Reshaping a nanobody against a DUF5666 domain-containing protein

The surface this nanobody covers is built mostly from strands, where small and branched side chains lie among charged and polar ones. It belongs to a DUF5666 domain-containing protein from Pseudonocardiaceae. All structures and changes in binding described here are predicted, not measured.

Target sequence: MRKLLLLVPVVLLLSGCASEWNGEVRFKVRTIGEISSGPVVALDVDGDKPSGTLEQLTSGVTKPDQLPAGVKVGDVVVCSVRQHDANGFDGGNTETAIGPCKRA

Starting nanobody: QWQLVESGGGLVQAGGSLRLSCTASGFKISSKISGWYRQTAGNEREWVAFIFSDGSTDYADSVKGRFTISRDNAKNTVYLQMNSLKPEDTAVYYCATQTLDGYLYSLYWGQGTPVTVSS

This is the structural model for those sequences.
């Protein structure tokens, strides 16, 4: 971003690149369940929500292989999280990757 | 083109009940994790309940025992039965669907349906 974005009269048109956000986020394991493509783990943000995210992050879903072995519902983990704005008008245009995770 | 359309919100007295509906188009609601978030004025959206492809369900602690999520696959619709409503349940309720490709998830929202619970 550049000073150009703020100095040009058409400031809103400028970041043509996809935006990304990265951080570490503390989660509590909410549910270990399944979808049609296999097992999934649902997570709740534990404590304060991260700031500066592309989309509000209060919960998320990942695969069991991103979690430490033996995690159970109620356990707390700290996960790498990446968010990326995928260009699209179908709604849900932020993609979020949660993992890998470590025990807290 | 994916759409989620909520209905069933309104005004109800404490202790009363409402049933919210969310109908999806453009995708099969049974293939995703679908459910509900809610948002009070000035606060962030919080999750309420979700139903998984296998029919298993998950609820926020504040609504367990009072709310029931269900799905009708033939109508491509998810429901939230809200019983024993309290004034703190007042919020705009949003239908939401979580998609997962590998471990990369996206969250897709409806427009919301307001619920007011009077004391």
């Amino acid at each position: 971003m550049r000073k150009l974005l703020l100095l040009v009269p058409v400031v809103l048109l400028l970041s043509g690149c996809a935006s990304e956000w990265n951080g570490e986020v503390r989660f509590k394991v909410r549910t270990i369940g399944e979808i049609s493509s296999g097992p999934v783990v649902a997570l709740d943000v534990d404590g304060d929500k991260p700031s500066g995210t592309l989309e509000q992050l209060t919960s998320g879903v990942t695969k069991p292989d991103q979690l430490p072995a033996g995690v159970k519902v109620g356990d707390v983990v700290v996960c790498s999280v990446r968010q990326h704005d995928a260009n699209g008008f179908d709604g849900g245009n932020t993609e979020t990757a949660i993992g890998p995770c470590k025990r807290a | 083109q994916w759409q989620l359309v909520e209905s069933g919100g309104g005004l109800v007295q404490a202790g009363g009940s409402l049933r919210l509906s969310c109908t999806a188009s453009g995708f099969k609601i049974s293939s995703k994790i679908s459910g509900w978030y809610r948002q009070t004025a000035g606060n962030e959206r919080e999750w309420v309940a979700f139903i998984f492809s296998d029919g298993s369900t998950d609820y926020a602690d504040s609504v367990k025992g009072r709310f029931t999520i269900s799905r009708d696959n033939a109508k491509n619709t998810v429901y939230l039965q809200m019983n024993s409503l309290k004034p703190e349940d007042t919020a705009v309720y949003y239908c939401a669907t979580q998609t997962l490709d590998g471990y990369l998830y996206s969250l897709y929202w409806g427009q919301g349906t307001p619920v007011t619970v009077s004391s």

At the start, the binder's CDR2 loop lies against target R30, T31, E34 and V40. CDR3 covers target I35, V61, K63 and the strand from E95 to I98, while the framework reaches target Q56 and S59. Each variant makes swaps in the running best binder, initially this starting design.

The first variant swaps L to R at position 107 in CDR3, where the leucine only grazes target E55 and G92. Predicted affinity is much higher, and this becomes the running best. The arginine hydrogen-bonds to the backbone of target S59, and binder W109 gains a hydrogen bond to target E55. A long hydrogen-bond donor probably suits this polar patch better than leucine does.

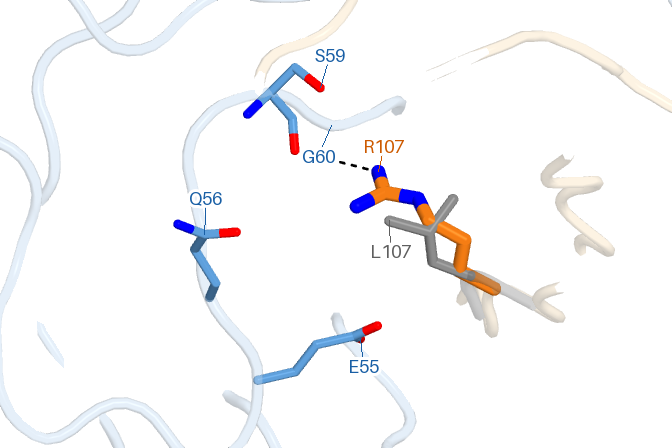
L to R at position 107 near target E55, Q56 and S59, with the old side chain gray, the new one orange and target residues blue. Only one of the repeated predictions is pictured each time, with dashes for its possible hydrogen bonds; the description keeps to bonds found in a majority of the models.

Next come Y to F at position 103 and Y to L at position 105, both in CDR3. The former tyrosine rests on target K63, Q66 and A97 to G99, the latter on target G60, V61, T96 and I98. The modelled interaction gets weaker, so neither swap is kept. Binder F103 retains its partners, but L105 loses target I98, which suggests that the shorter side chain covers the strand less well.

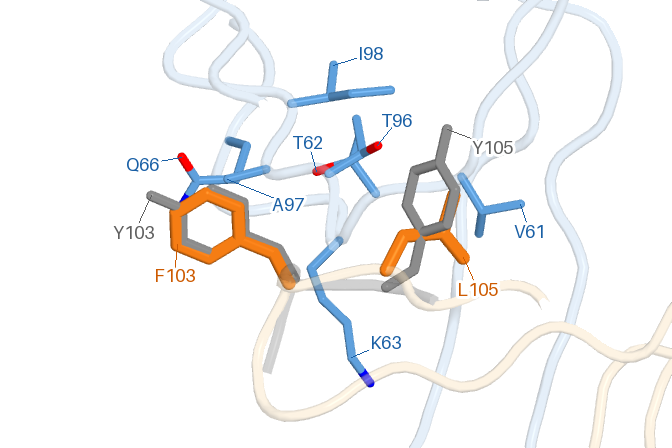
Y to F at position 103 and Y to L at position 105, with target V61, K63 and I98.

Another variant combines S to M at position 53, L to F at position 100 and Y to L at position 103. The CDR2 serine meets target E34 and I35, the CDR3 leucine target I35 and V61, and the tyrosine the patch around target Q66 and I98. The set is predicted to diminish binding and is dropped. Binder M53 lacks the backbone hydrogen bond to target E34, and binder L103 no longer reaches target I98 or G99. Either loss could contribute.

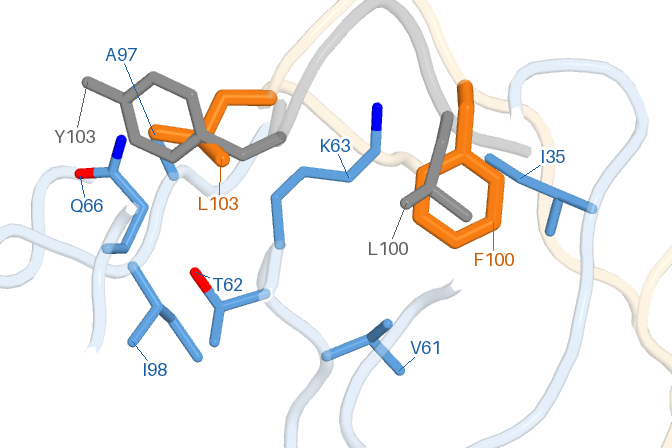
Y to L at position 103 and L to F at position 100, with target I35, V61 and Q66.

F to Y at position 52 is tried with L to Y at position 100 and S to R at position 106. The CDR2 phenylalanine lies on target T31, G33 and V40, the leucine on target I35 and V61, and the CDR3 serine skims target N93 to E95. Predicted affinity is much lower, and the running best stands. Both tyrosines keep the old partners and the arginine forms a salt bridge with target E95, so the contacts do not explain the drop. Burying hydroxyls against nonpolar surface may be costly.

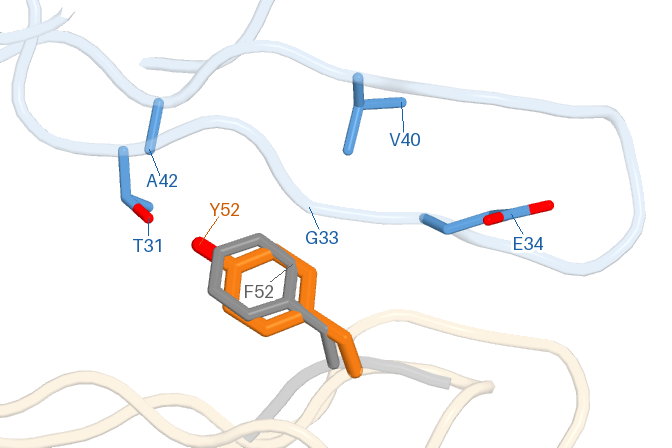
F to Y at position 52, with target T31, G33 and V40.

Swapping Y to N at position 103 removes the ring that lies along target K63, Q66 and A97 to G99. This is predicted to be tolerated, with no clear gain, and is not adopted. The asparagine hydrogen-bonds to target Q66 and the backbone of target I98, perhaps making up for the lost ring.

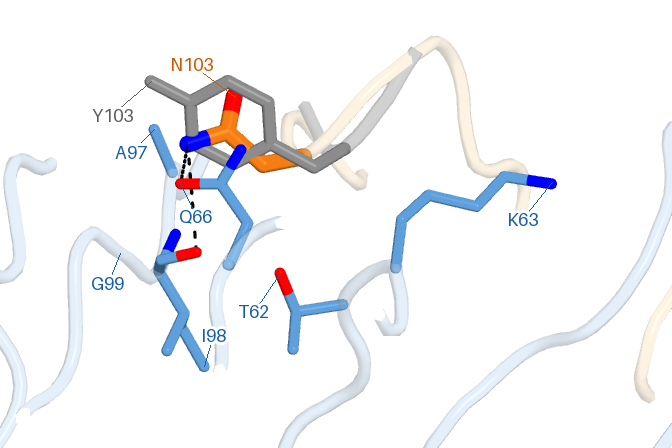
Y to N at position 103, with target Q66, A97 and I98.

The next variant has S to G at position 31, F to L at position 50 and F to N at position 52. The CDR1 serine brushes target I35 and S36, while in CDR2, F50 touches target R30 and F52 covers target T31, G33 and V40. The combination is predicted to be very damaging and is discarded. No reliable bound arrangement emerges, so blaming the loss of the rings is only a guess.

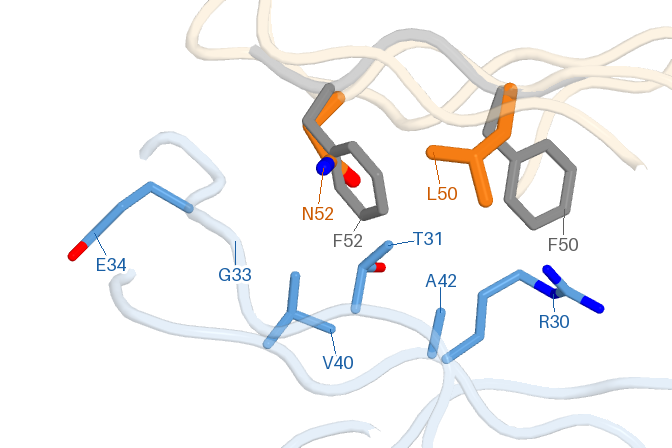
F to N at position 52 and F to L at position 50, with target R30, T31 and V40.

Within CDR3, L to I at position 100 joins Y to I at position 103 and Y to P at position 108. The old residues contact, respectively, target I35 and V61, the patch around target Q66, and target N93. The modelled interaction gets far weaker, and nothing is kept. The binder cannot be placed with confidence. Proline and the beta-branched isoleucines restrict the backbone and might distort the loop.

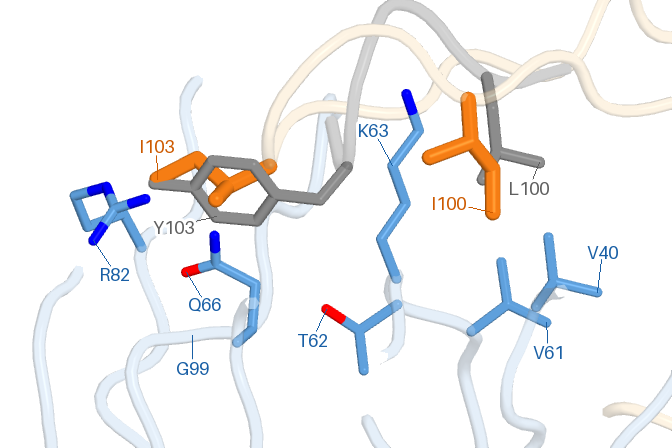
Y to I at position 103 and L to I at position 100, with target V40, V61 and K63.

S to I at position 56 in CDR2 is paired with S to R at position 106. The former serine has no lasting target contact, and the latter skims target N93 to E95. The pair is predicted to be advantageous and enters the running best. The isoleucine only brushes target T31 to G33, the arginine lies against target N93 and E95, and binder D54 gains a hydrogen bond to the backbone of target E34. Either swap may be responsible, but the earlier loss involving binder R106 now seems more likely to stem from the accompanying tyrosines.

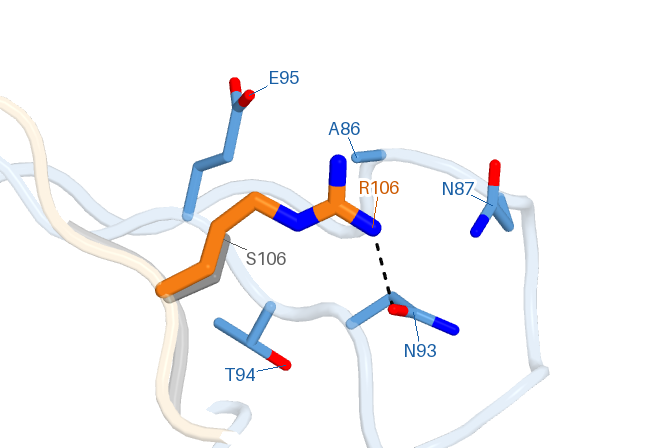
S to R at position 106, with target N93, T94 and E95.

Swapping F to V at position 50 shrinks a side chain that now rests on target A42. The change is predicted to be harmless, but is not carried forward. Valine makes only glancing contact with target R30 and T31, suggesting that this ring contributes little.

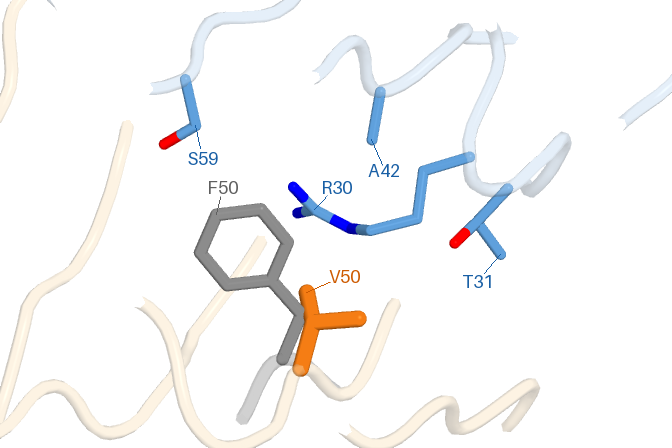
F to V at position 50, with target R30, T31 and A42.

Nearby, F to R at position 52 replaces the ring over target T31, G33 and V40. This is predicted to be very harmful, and phenylalanine stays. The arginine shifts toward target I35 and hydrogen-bonds to the backbone of target E34, leaving target T31 and V40, while binder S53 loses its own backbone bond. A flat nonpolar ring probably fits over the target's glycine and valine better than a flexible charged chain.

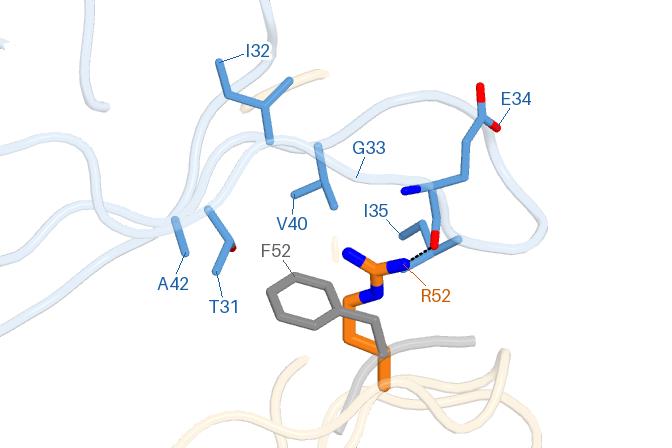
F to R at position 52, with target T31, G33, E34 and V40.

In CDR3, L to F at position 104 enlarges a residue that touches target A97. Predicted affinity is about the same, so leucine remains. The ring reaches target R82, H84 and E95 to A97, but binder Y103 loses target A97 and I98. The gains and losses may cancel.

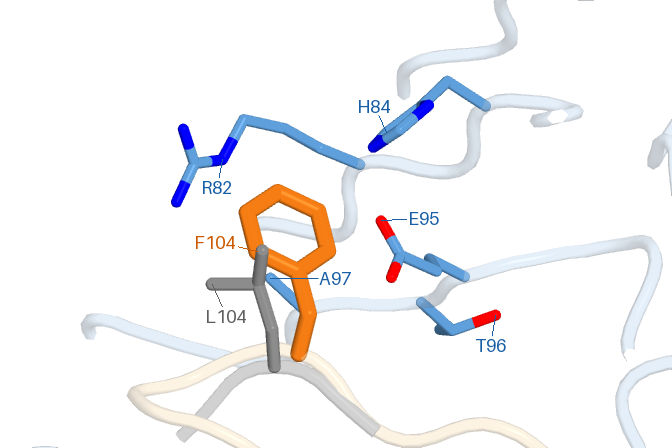
L to F at position 104, with target R82, H84 and A97.

Another variant brings together S to E at position 31, I to L at position 33 and L to M at position 100. The serine grazes target I35 and S36. The CDR1 isoleucine and CDR3 leucine share target I35, V40 and V61, with the leucine also reaching target K63. The set is predicted to boost binding and becomes the running best. Binder E31 hydrogen-bonds through its backbone to target S36, and binder M100 adds target T62, while binder L33 makes only faint contact. The new backbone bonding or methionine's flexible reach could explain the gain, but neither is tested alone.

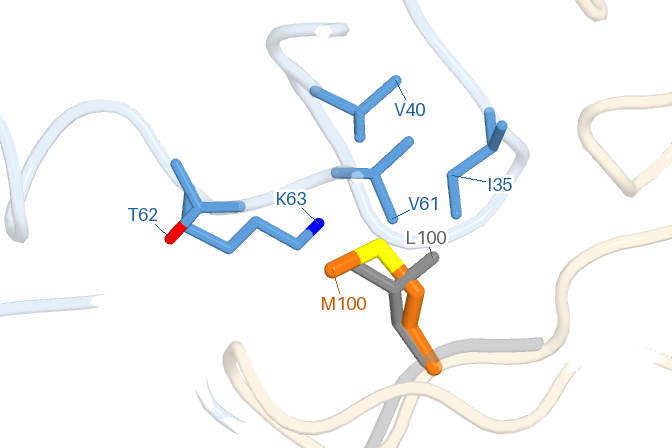
L to M at position 100, with target I35, V40, V61 and T62.

K to Q at position 32 comes with F to M at position 50 and M to Y at position 100. The CDR1 lysine scarcely meets target I35, the phenylalanine touches target A42, and the methionine spans target I35, V40 and V61 to K63. Predicted affinity is far lower, and the set is dropped. Binder Y100 misses target T62 and K63, and binder Y37 and R107 lose their hydrogen bonds to target S59. A rigid ring at position 100 may unsettle the neighbouring interface.

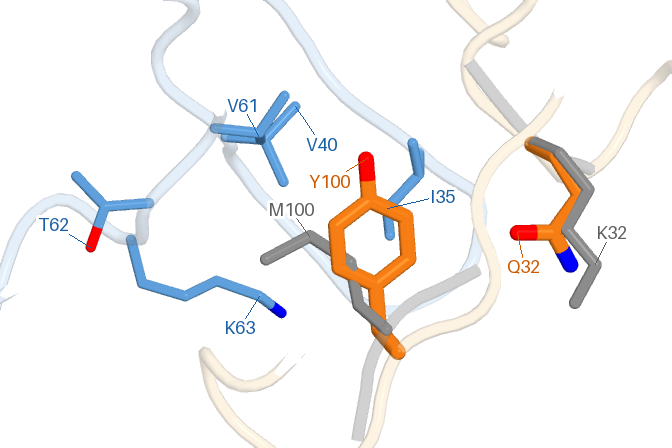
M to Y at position 100 and K to Q at position 32, with target I35, V40 and V61.

Swapping L to H at position 104 alters a side chain now lying on target E95 and A97. The modelled interaction is essentially unchanged, as is the running best. Histidine keeps those partners and hydrogen-bonds to target E95, a bond that may merely replace one to water.

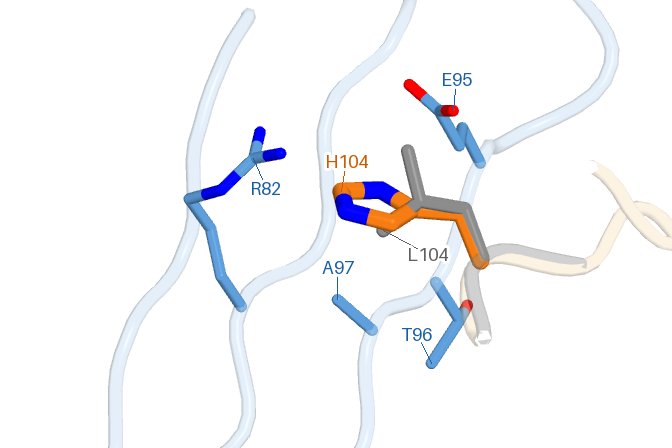
L to H at position 104, with target E95 and A97.

M to E at position 100 is combined with G to Y at position 102. The methionine covers target I35, V40 and V61 to K63, and the CDR3 glycine just brushes target K63. The pair is predicted to be highly damaging and is not kept. The glutamate retains only target I35 from that patch and hydrogen-bonds to target S37, while the tyrosine meets target K63 and D65. Uncovering the target's valines is a likely cost, though losing glycine's flexibility may also matter.

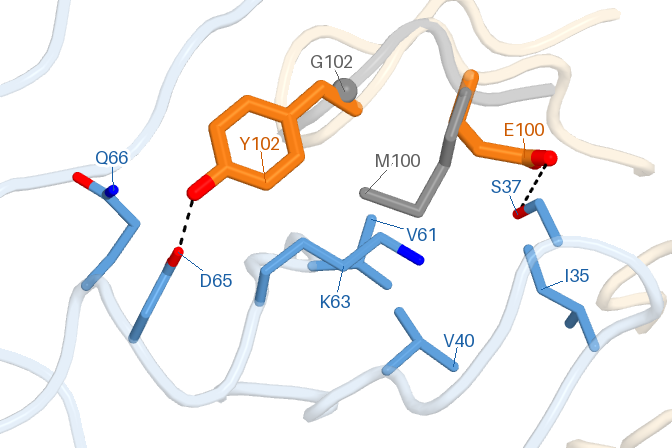
M to E at position 100 and G to Y at position 102, with target I35, S37, K63 and D65.

Swapping R to K at position 107 replaces the arginine bonded to the backbone of target S59. This is predicted to be neutral, and arginine stays. Lysine makes the same hydrogen bond, suggesting that either long, positive donor serves.

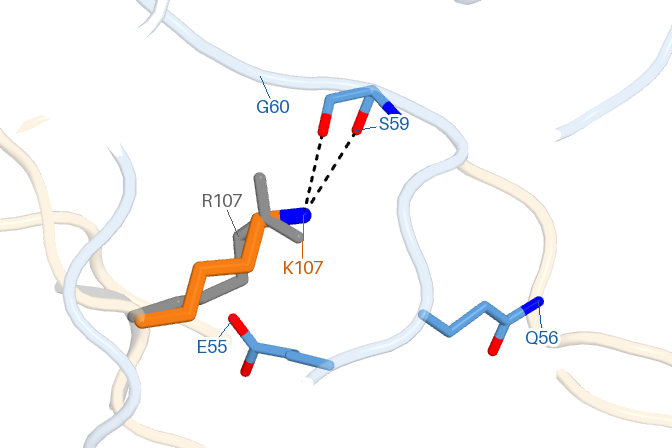
R to K at position 107, with target E55 and S59.

The best design overall carries E31, L33, I56, M100, R106 and R107, and its predicted affinity is much higher than that of the start.

Final nanobody: QWQLVESGGGLVQAGGSLRLSCTASGFKISEKLSGWYRQTAGNEREWVAFIFSDGITDYADSVKGRFTISRDNAKNTVYLQMNSLKPEDTAVYYCATQTMDGYLYRRYWGQGTPVTVSS

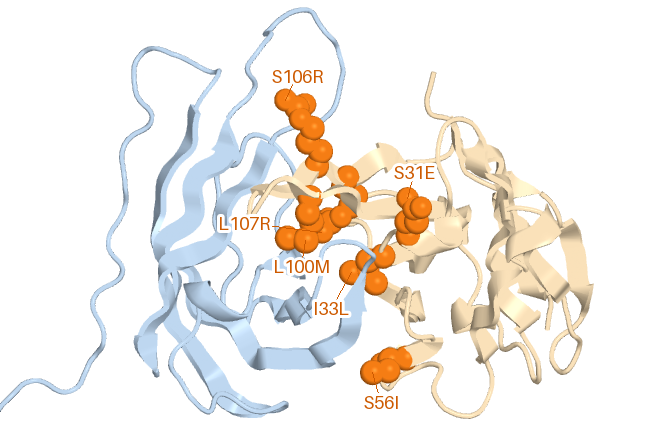
The final complex, with the target pale blue, the binder pale orange and side chains that differ from the start as orange spheres.

Against this target, the predictions favor arginine or lysine at binder position 107, donating a hydrogen bond to the backbone of target S59, and phenylalanine at binder position 52, over target T31, G33 and V40. Single swaps support both. Combined swaps suggest, less firmly, methionine or leucine at position 100 for the nonpolar patch of target I35, V40 and V61, tyrosine at position 105 along target T96 and I98, and preserved backbone bonds near target E34 and S36. Binder I56 with R106, and E31 with L33 and M100, are favored as groups. Binder positions 50, 103 and 104 accept some quite different side chains without predicted gain. The predictions argue against arginine at position 52 and, with less certainty, against aromatic or acidic residues at position 100 and swaps that constrain the CDR3 backbone.